Mutations in a minibinder against a Heimdallarchaeota adapter protein

The target was the molybdopterin-guanine dinucleotide biosynthesis adapter protein from a Heimdallarchaeota archaeon.

Target sequence: MKNNINQIFFMGLSGSGKTTLIEKIIPEISEISIFTIKFMHHAEFTVDPSYKDTRRHRNSGSVYTVCYAPNETILLINEEKRGTMLDFDELYNKLPPVDLVLVEGLNHPPKGSTIILILKNPNDFGYYKDQLAHLNVIAIVCRTKFDLNSEIQFSPVLNMMNYEDFDELIRVIRQQLK

Starting binder sequence: MKVTTPRGVIITAEYDEDGDILVRIKDPNPPPSDLDDLDLARRYIEVAFRAARLVREGRPLEPSMDEIIYRR

All structures and binding outcomes described here were computed rather than measured.

1. With leucine in place of Pro32, the binder was predicted to bind more strongly than the starting design. Neither loop residue held a steady target contact. Binder Leu38 gained target Phe9, while binder Leu35 lost target His41 and Pro70 and binder Asp36 lost target Leu106. These shifts did not clearly explain the gain. The mutant became the template, the design on which further mutations were made.

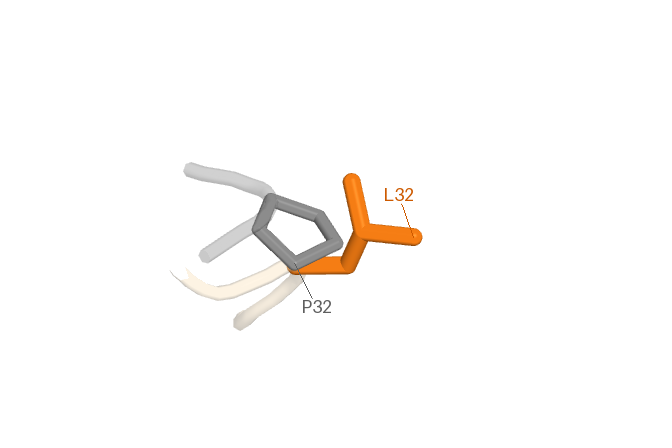
Leucine in place of Pro32, with the old side chain gray and the new one orange; target residues, otherwise blue, are too distant to appear. Each close-up shows one of several predicted models, with close polar atoms joined by dashes; the description keeps to bonds found in a majority of the models.

2. Once glutamate stood in place of Arg24, binding was expected to fall far below the template's. On the binder's third strand, the arginine had formed a salt bridge with target Glu72 and rested against target Ile74. The mutant could not be placed reliably on the target, plausibly because attraction to Glu72 had become repulsion.

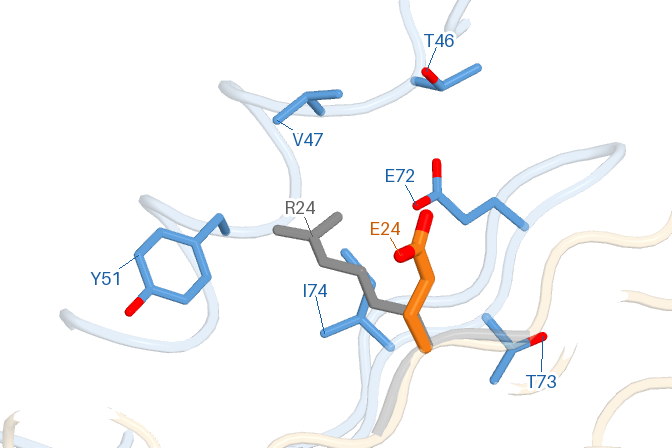
Glutamate in place of Arg24, overlaid on the template's pose near target Tyr51, Glu72 and Ile74.

3. Glutamate in place of Leu22, with histidine in place of Phe49, seemed to hurt predicted binding badly. Binder strand residue Leu22 had touched target Leu76, and Phe49, on the first helix, had nestled among target Phe35, Tyr64, Leu75, Ile77, Leu95 and Pro96. No dependable complex emerged. Both mutations brought polar groups to hydrophobic surfaces, so either could have been responsible.

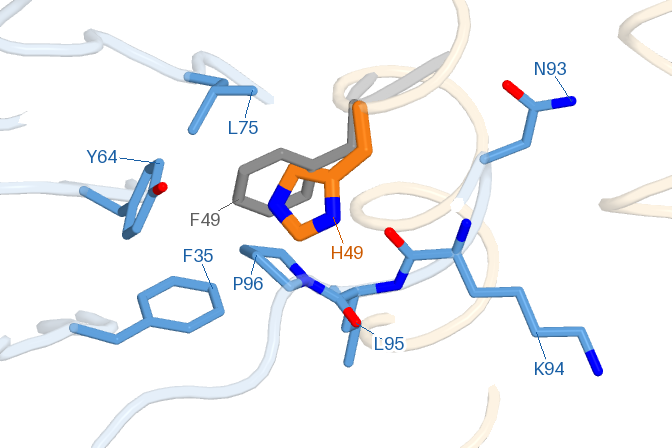
Histidine in place of Phe49, overlaid on the template's pose near target Phe35, Tyr64, Leu75 and Pro96.

4. The mutant with lysine in place of Val23 and isoleucine in place of Leu38 was predicted to bind far less strongly than the template. Binder Val23 had met target Leu75 through both backbone and side chain, and helix residue Leu38 had contacted target Phe9, Phe39 and Pro110. The mutant's position was uncertain. A buried charge or a β-branched residue in the helix might have spoiled the fit.

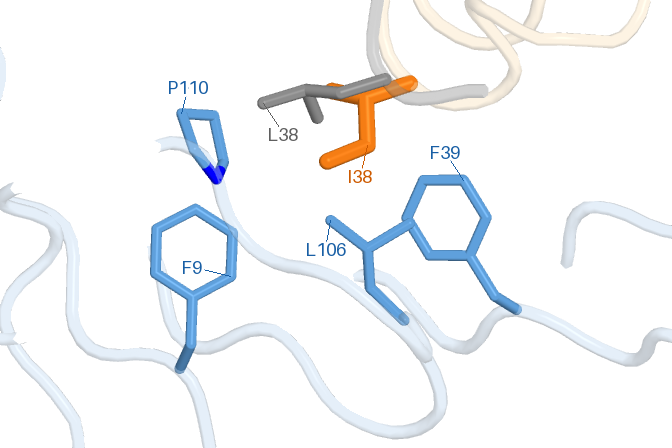
Isoleucine in place of Leu38, overlaid on the template's pose near target Phe9, Phe39, Leu106 and Pro110.

5. With valine in place of Ile21 and glycine in place of Arg24, binding was expected to drop sharply. Binder Ile21 had paired with the backbone of target Ile77 and leaned on target Glu79. No convincing arrangement remained. Glycine removed the bridge to target Glu72 and may have loosened the strand, although valine's share could not be separated.

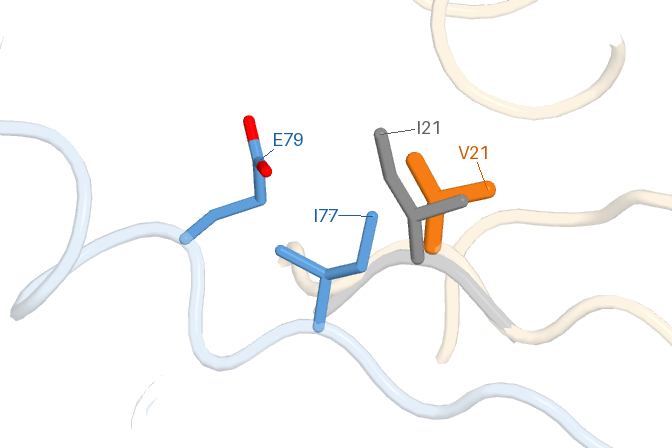
Valine in place of Ile21, overlaid on the template's pose near target Ile77 and Glu79.

6. Proline in place of Lys26 seemed to hurt modelled binding. The lysine, at the end of the third strand, had lain against target Glu72, whereas proline only grazed that residue and Asn71. Binder Asp27 lost a hydrogen bond to target Asn71, suggesting that the rigid ring disturbed the neighbouring backbone. A new salt bridge from binder Arg24 to target Asp48 did not compensate.

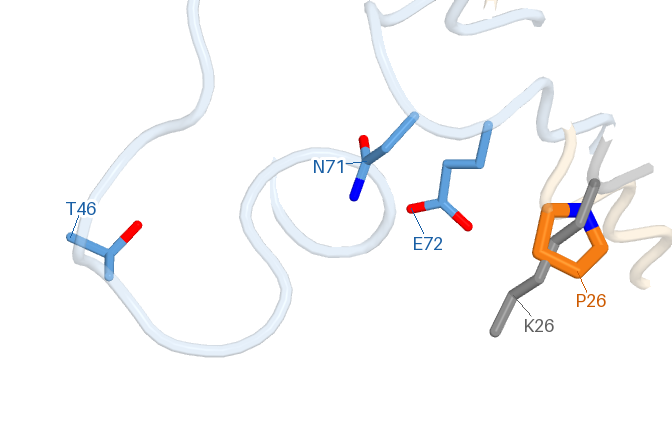
Proline in place of Lys26, beside target Thr46, Asn71 and Glu72.

7. The mutant with glutamine in place of Asp27 seemed, in the prediction, to bind about as strongly as the template, which was retained. This loop position lost one hydrogen bond to target Asn71 but kept the bond between their backbones, so the aspartate side chain was probably dispensable.

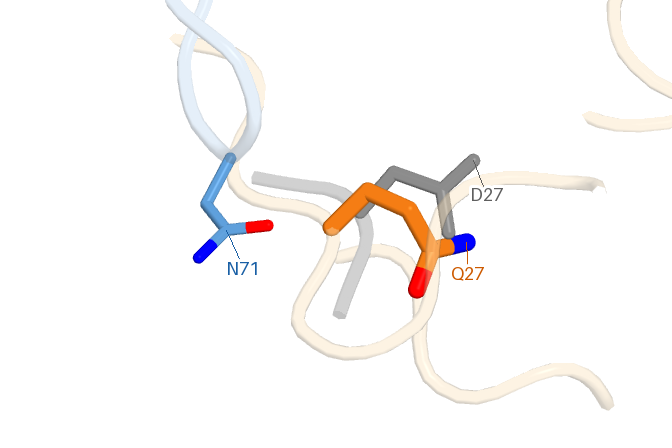
Glutamine in place of Asp27, beside target Asn71.

8. Given tyrosine in place of Ile21 and tryptophan in place of Ile45, binding was expected to decrease. The tyrosine kept the strand pairing and added packing against target Ile77. On the helix, tryptophan kept target Phe35 and Val66 but traded Leu95 for Ile37. Binder Asp20 and Phe49 both lost target Ile77, suggesting that the larger rings displaced their neighbours.

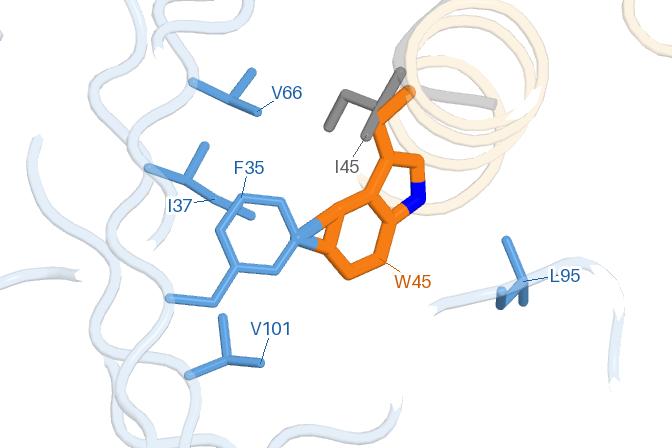
Tryptophan in place of Ile45, among target Phe35, Ile37, Val66 and Leu95.

9. Proline in place of Asp27, with lysine in place of Glu46, seemed to help predicted binding. Proline rested against target Asn71 without the former hydrogen bonds. Helix position 46 exchanged contact with target Lys94 for a hydrogen bond to target Asn93, and binder Arg50 gained a salt bridge to target Glu90. A stiffer loop or a more suitable helix charge could have contributed. This mutant became the template.

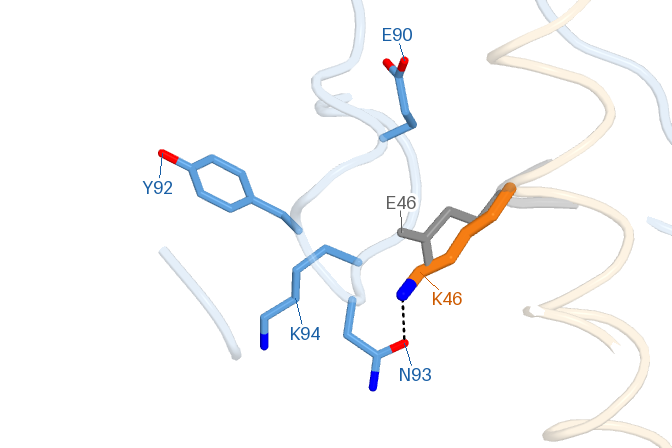
Lysine in place of Glu46, near target Glu90, Asn93 and Lys94.

10. The mutant with valine in place of Ile25 and glutamate in place of Lys46 was predicted to bind less strongly than the template. Valine preserved the backbone bond to target Thr73, while glutamate gave up target Asn93 for a salt bridge with target Lys94. That bridge apparently did not offset the lost hydrogen bond, the smaller strand side chain, or both.

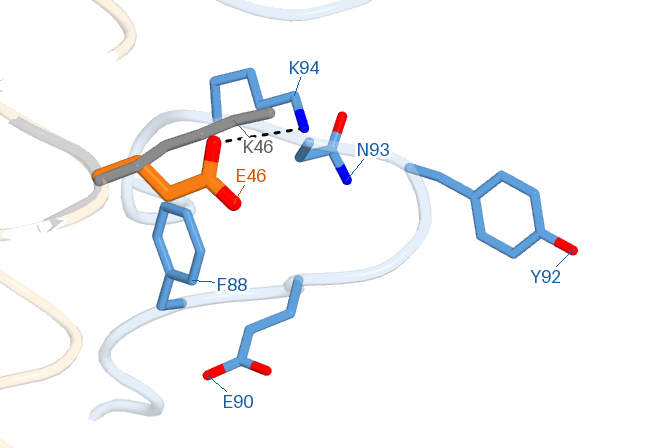
Glutamate in place of Lys46, near target Glu90, Asn93 and Lys94.

11. With arginine in place of Pro30 and isoleucine in place of Leu35, binding was expected to increase. Binder position 30 lost its contact with target Pro70. In the same loop, Leu35 had lacked a steady partner, but isoleucine settled against target Phe39, His41, Tyr68, Ala69 and Pro70. That packing offered a plausible explanation, although neither mutation was tested alone. Both entered the template.

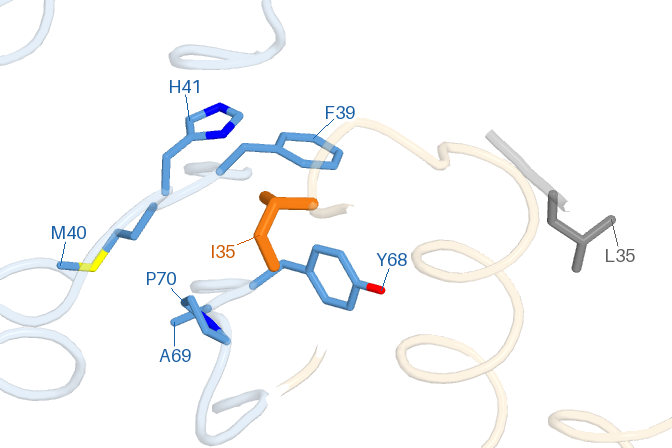
Isoleucine in place of Leu35, with the old binder overlaid on the new pose, near target Phe39, His41, Tyr68 and Pro70.

12. Proline in place of Glu17, with histidine in place of Lys46, seemed to do nothing to predicted binding, and neither was kept. Loop position 17 had no lasting target contact in either form. Histidine let go of target Asn93, while binder Ile35 gained target Met40 and binder Asp36 bonded to target His108. The Asn93 contact therefore appeared replaceable.

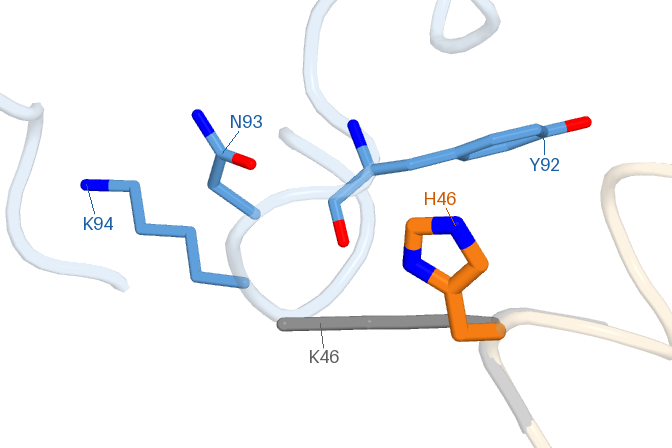
Histidine in place of Lys46, near target Tyr92, Asn93 and Lys94.

13. The mutant with asparagine in place of Arg50 seemed, as modelled, to bind less strongly than the template. Neither residue touched the target steadily, so direct contacts did not explain the loss. Binder Phe49 and Arg53 lost target Phe88 and Glu90, respectively. Asparagine may have weakened the helix or its attraction to the target's nearby acidic residues.

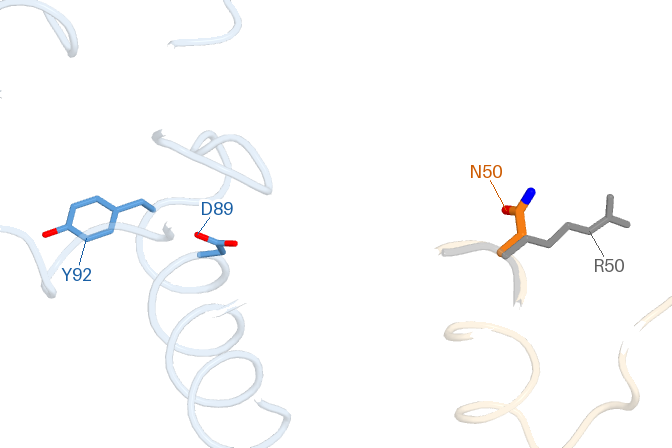
Asparagine in place of Arg50, near target Asp89 and Tyr92.

14. Once glutamate stood in place of Arg56, binding was expected to decrease greatly. This helix arginine had bridged target Glu79 and Asp87 despite lying close to target Arg82. The mutant had no well-defined placement, probably because repulsion from those acids outweighed any attraction to Arg82.

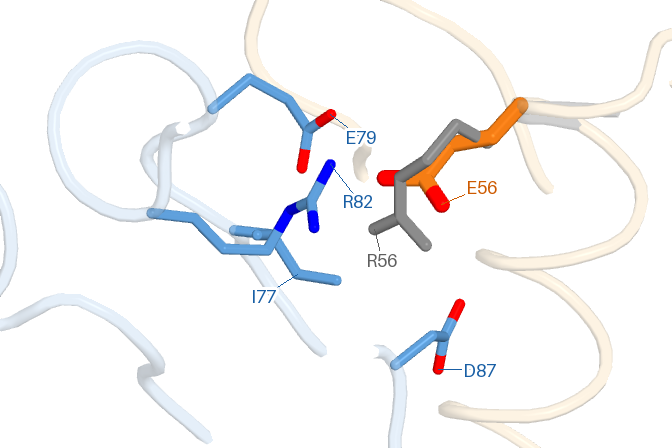
Glutamate in place of Arg56, overlaid on the template's pose near target Glu79, Arg82 and Asp87.

15. Aspartate in place of Pro27, with tyrosine in place of Leu38, seemed to leave predicted binding level, and the template stood. Aspartate only brushed target Asn71. Tyrosine kept the leucine's partners and added target Phe9 and a hydrogen bond to target Gln7, but binder Arg24 lost target Asp48 and Ile74. Gains and losses may have cancelled.

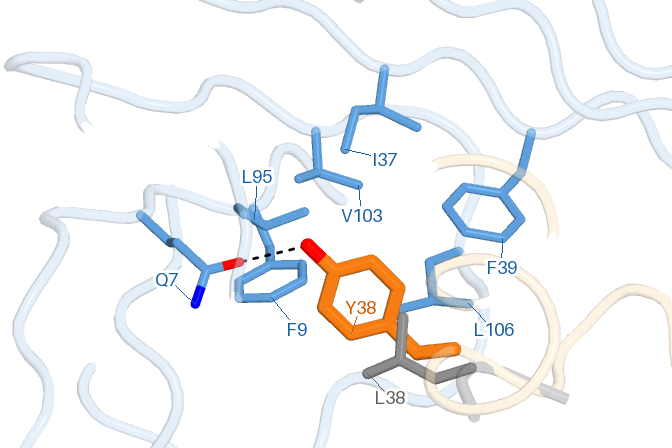
Tyrosine in place of Leu38, among target Gln7, Phe9, Phe39 and Leu106.

16. The mutant with tyrosine in place of Val23 and histidine in place of Asp36 was predicted to bind much more weakly than the template. Binder Val23 had paired with target Leu75, and loop residue Asp36 had touched target Leu106 and hydrogen-bonded to target Asn107. No trustworthy complex was obtained. Crowding at the strand or loss of the loop's bonds could have been the cause.

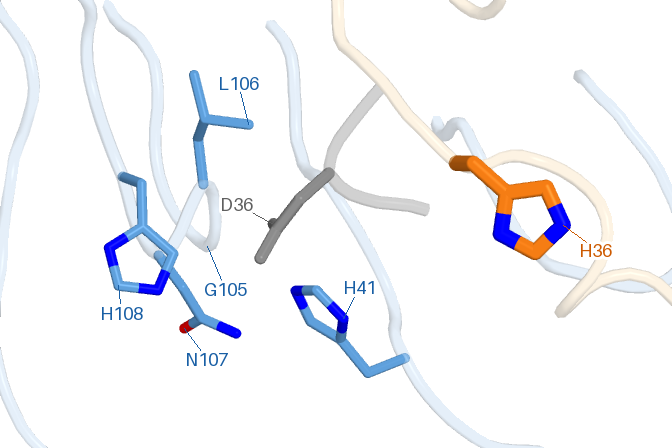
Histidine in place of Asp36, overlaid on the template's pose near target Leu106, Asn107 and His108.

17. With prolines in place of Ile25 and Asp37, binding was expected to fall steeply. Binder Ile25 had paired with the backbone of target Thr73, while loop residue Asp37 had scarcely reached target Tyr68. The binding mode became uncertain. Proline lacks an amide hydrogen and fits strands poorly, making position 25 the likelier, though unproven, cause.

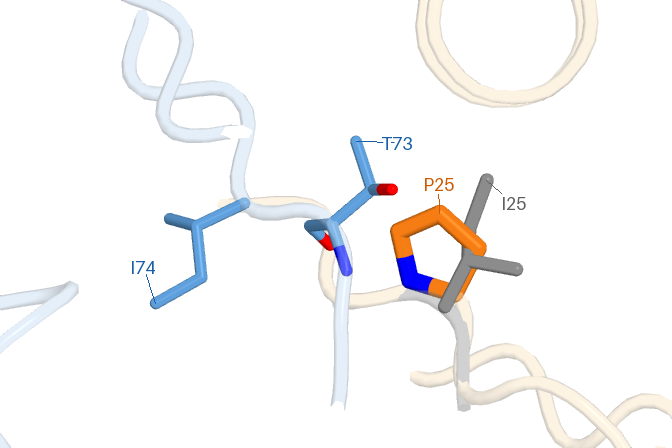
Proline in place of Ile25, overlaid on the template's pose near target Thr73 and Ile74.

18. Proline in place of Asp16, with glutamate in place of Arg50, seemed to hurt computed binding. Proline removed the second strand's salt bridge to target Arg55. Glutamate made only glancing contact with target Tyr92 and brought negative charge near target Asp89 and Glu90. Either mutation could have accounted for the decline.

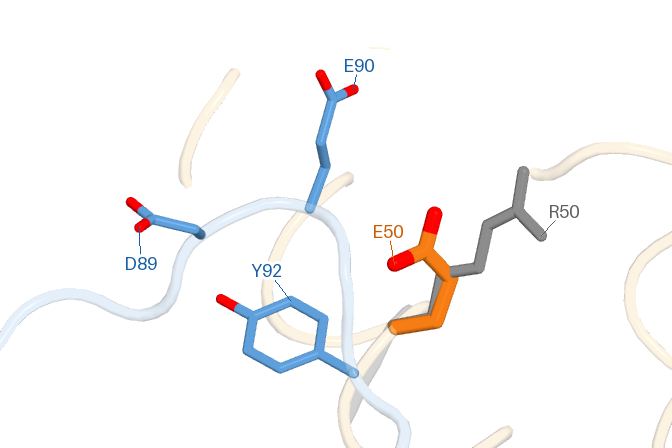
Glutamate in place of Arg50, near target Asp89, Glu90 and Tyr92.

The best design was mutant 11, predicted to bind far better than the start. It carried proline in place of Asp27, arginine in place of Pro30, leucine in place of Pro32, isoleucine in place of Leu35 and lysine in place of Glu46. In this design, binder Leu32 lay against target Tyr68 and shared a backbone hydrogen bond with target Pro70.

Final binder sequence: MKVTTPRGVIITAEYDEDGDILVRIKPPNRPLSDIDDLDLARRYIKVAFRAARLVREGRPLEPSMDEIIYRR

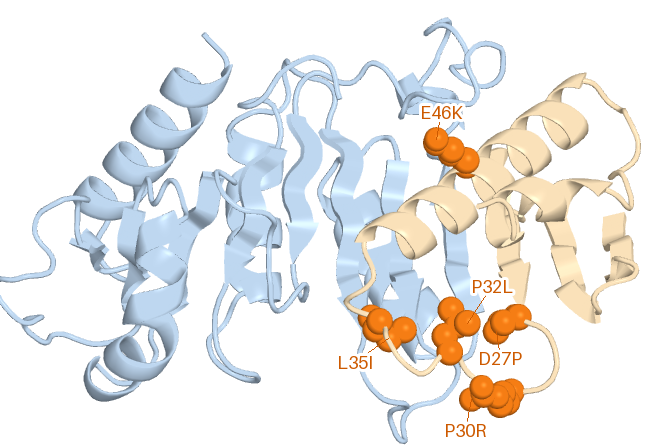
The final complex, with the target pale blue, the binder pale orange and side chains that differ from the start as orange spheres.

The predictions favored a binder strand whose backbone at positions 21, 23 and 25 paired with target Ile77, Leu75 and Thr73. Beside it, hydrophobic helix residues Leu38, Ile45 and Phe49 covered the target's nonpolar face, including Phe39, Val66 and Phe35. The preferred connecting loop offered nonpolar side chains at 32 and 35 to the region around target Tyr68, with binder Asp36 bonding to target Asn107. Charge complementarity was favored too, most clearly arginine at 24 facing target Glu72 and at 56 facing target Glu79 and Asp87. The best design also kept aspartates at 16, 18 and 20 against target Arg55, and arginine at 50 despite its lack of a steady partner.

The predictions disfavored reversing the charge at binder position 24 or 56 and putting proline in the pairing strand, although proline was tolerated at loop positions 17 and 27. Less certainly, since the mutations came in pairs, they also disfavored polar residues at 22, 23 and 49 and large rings at 21, 23 and 45.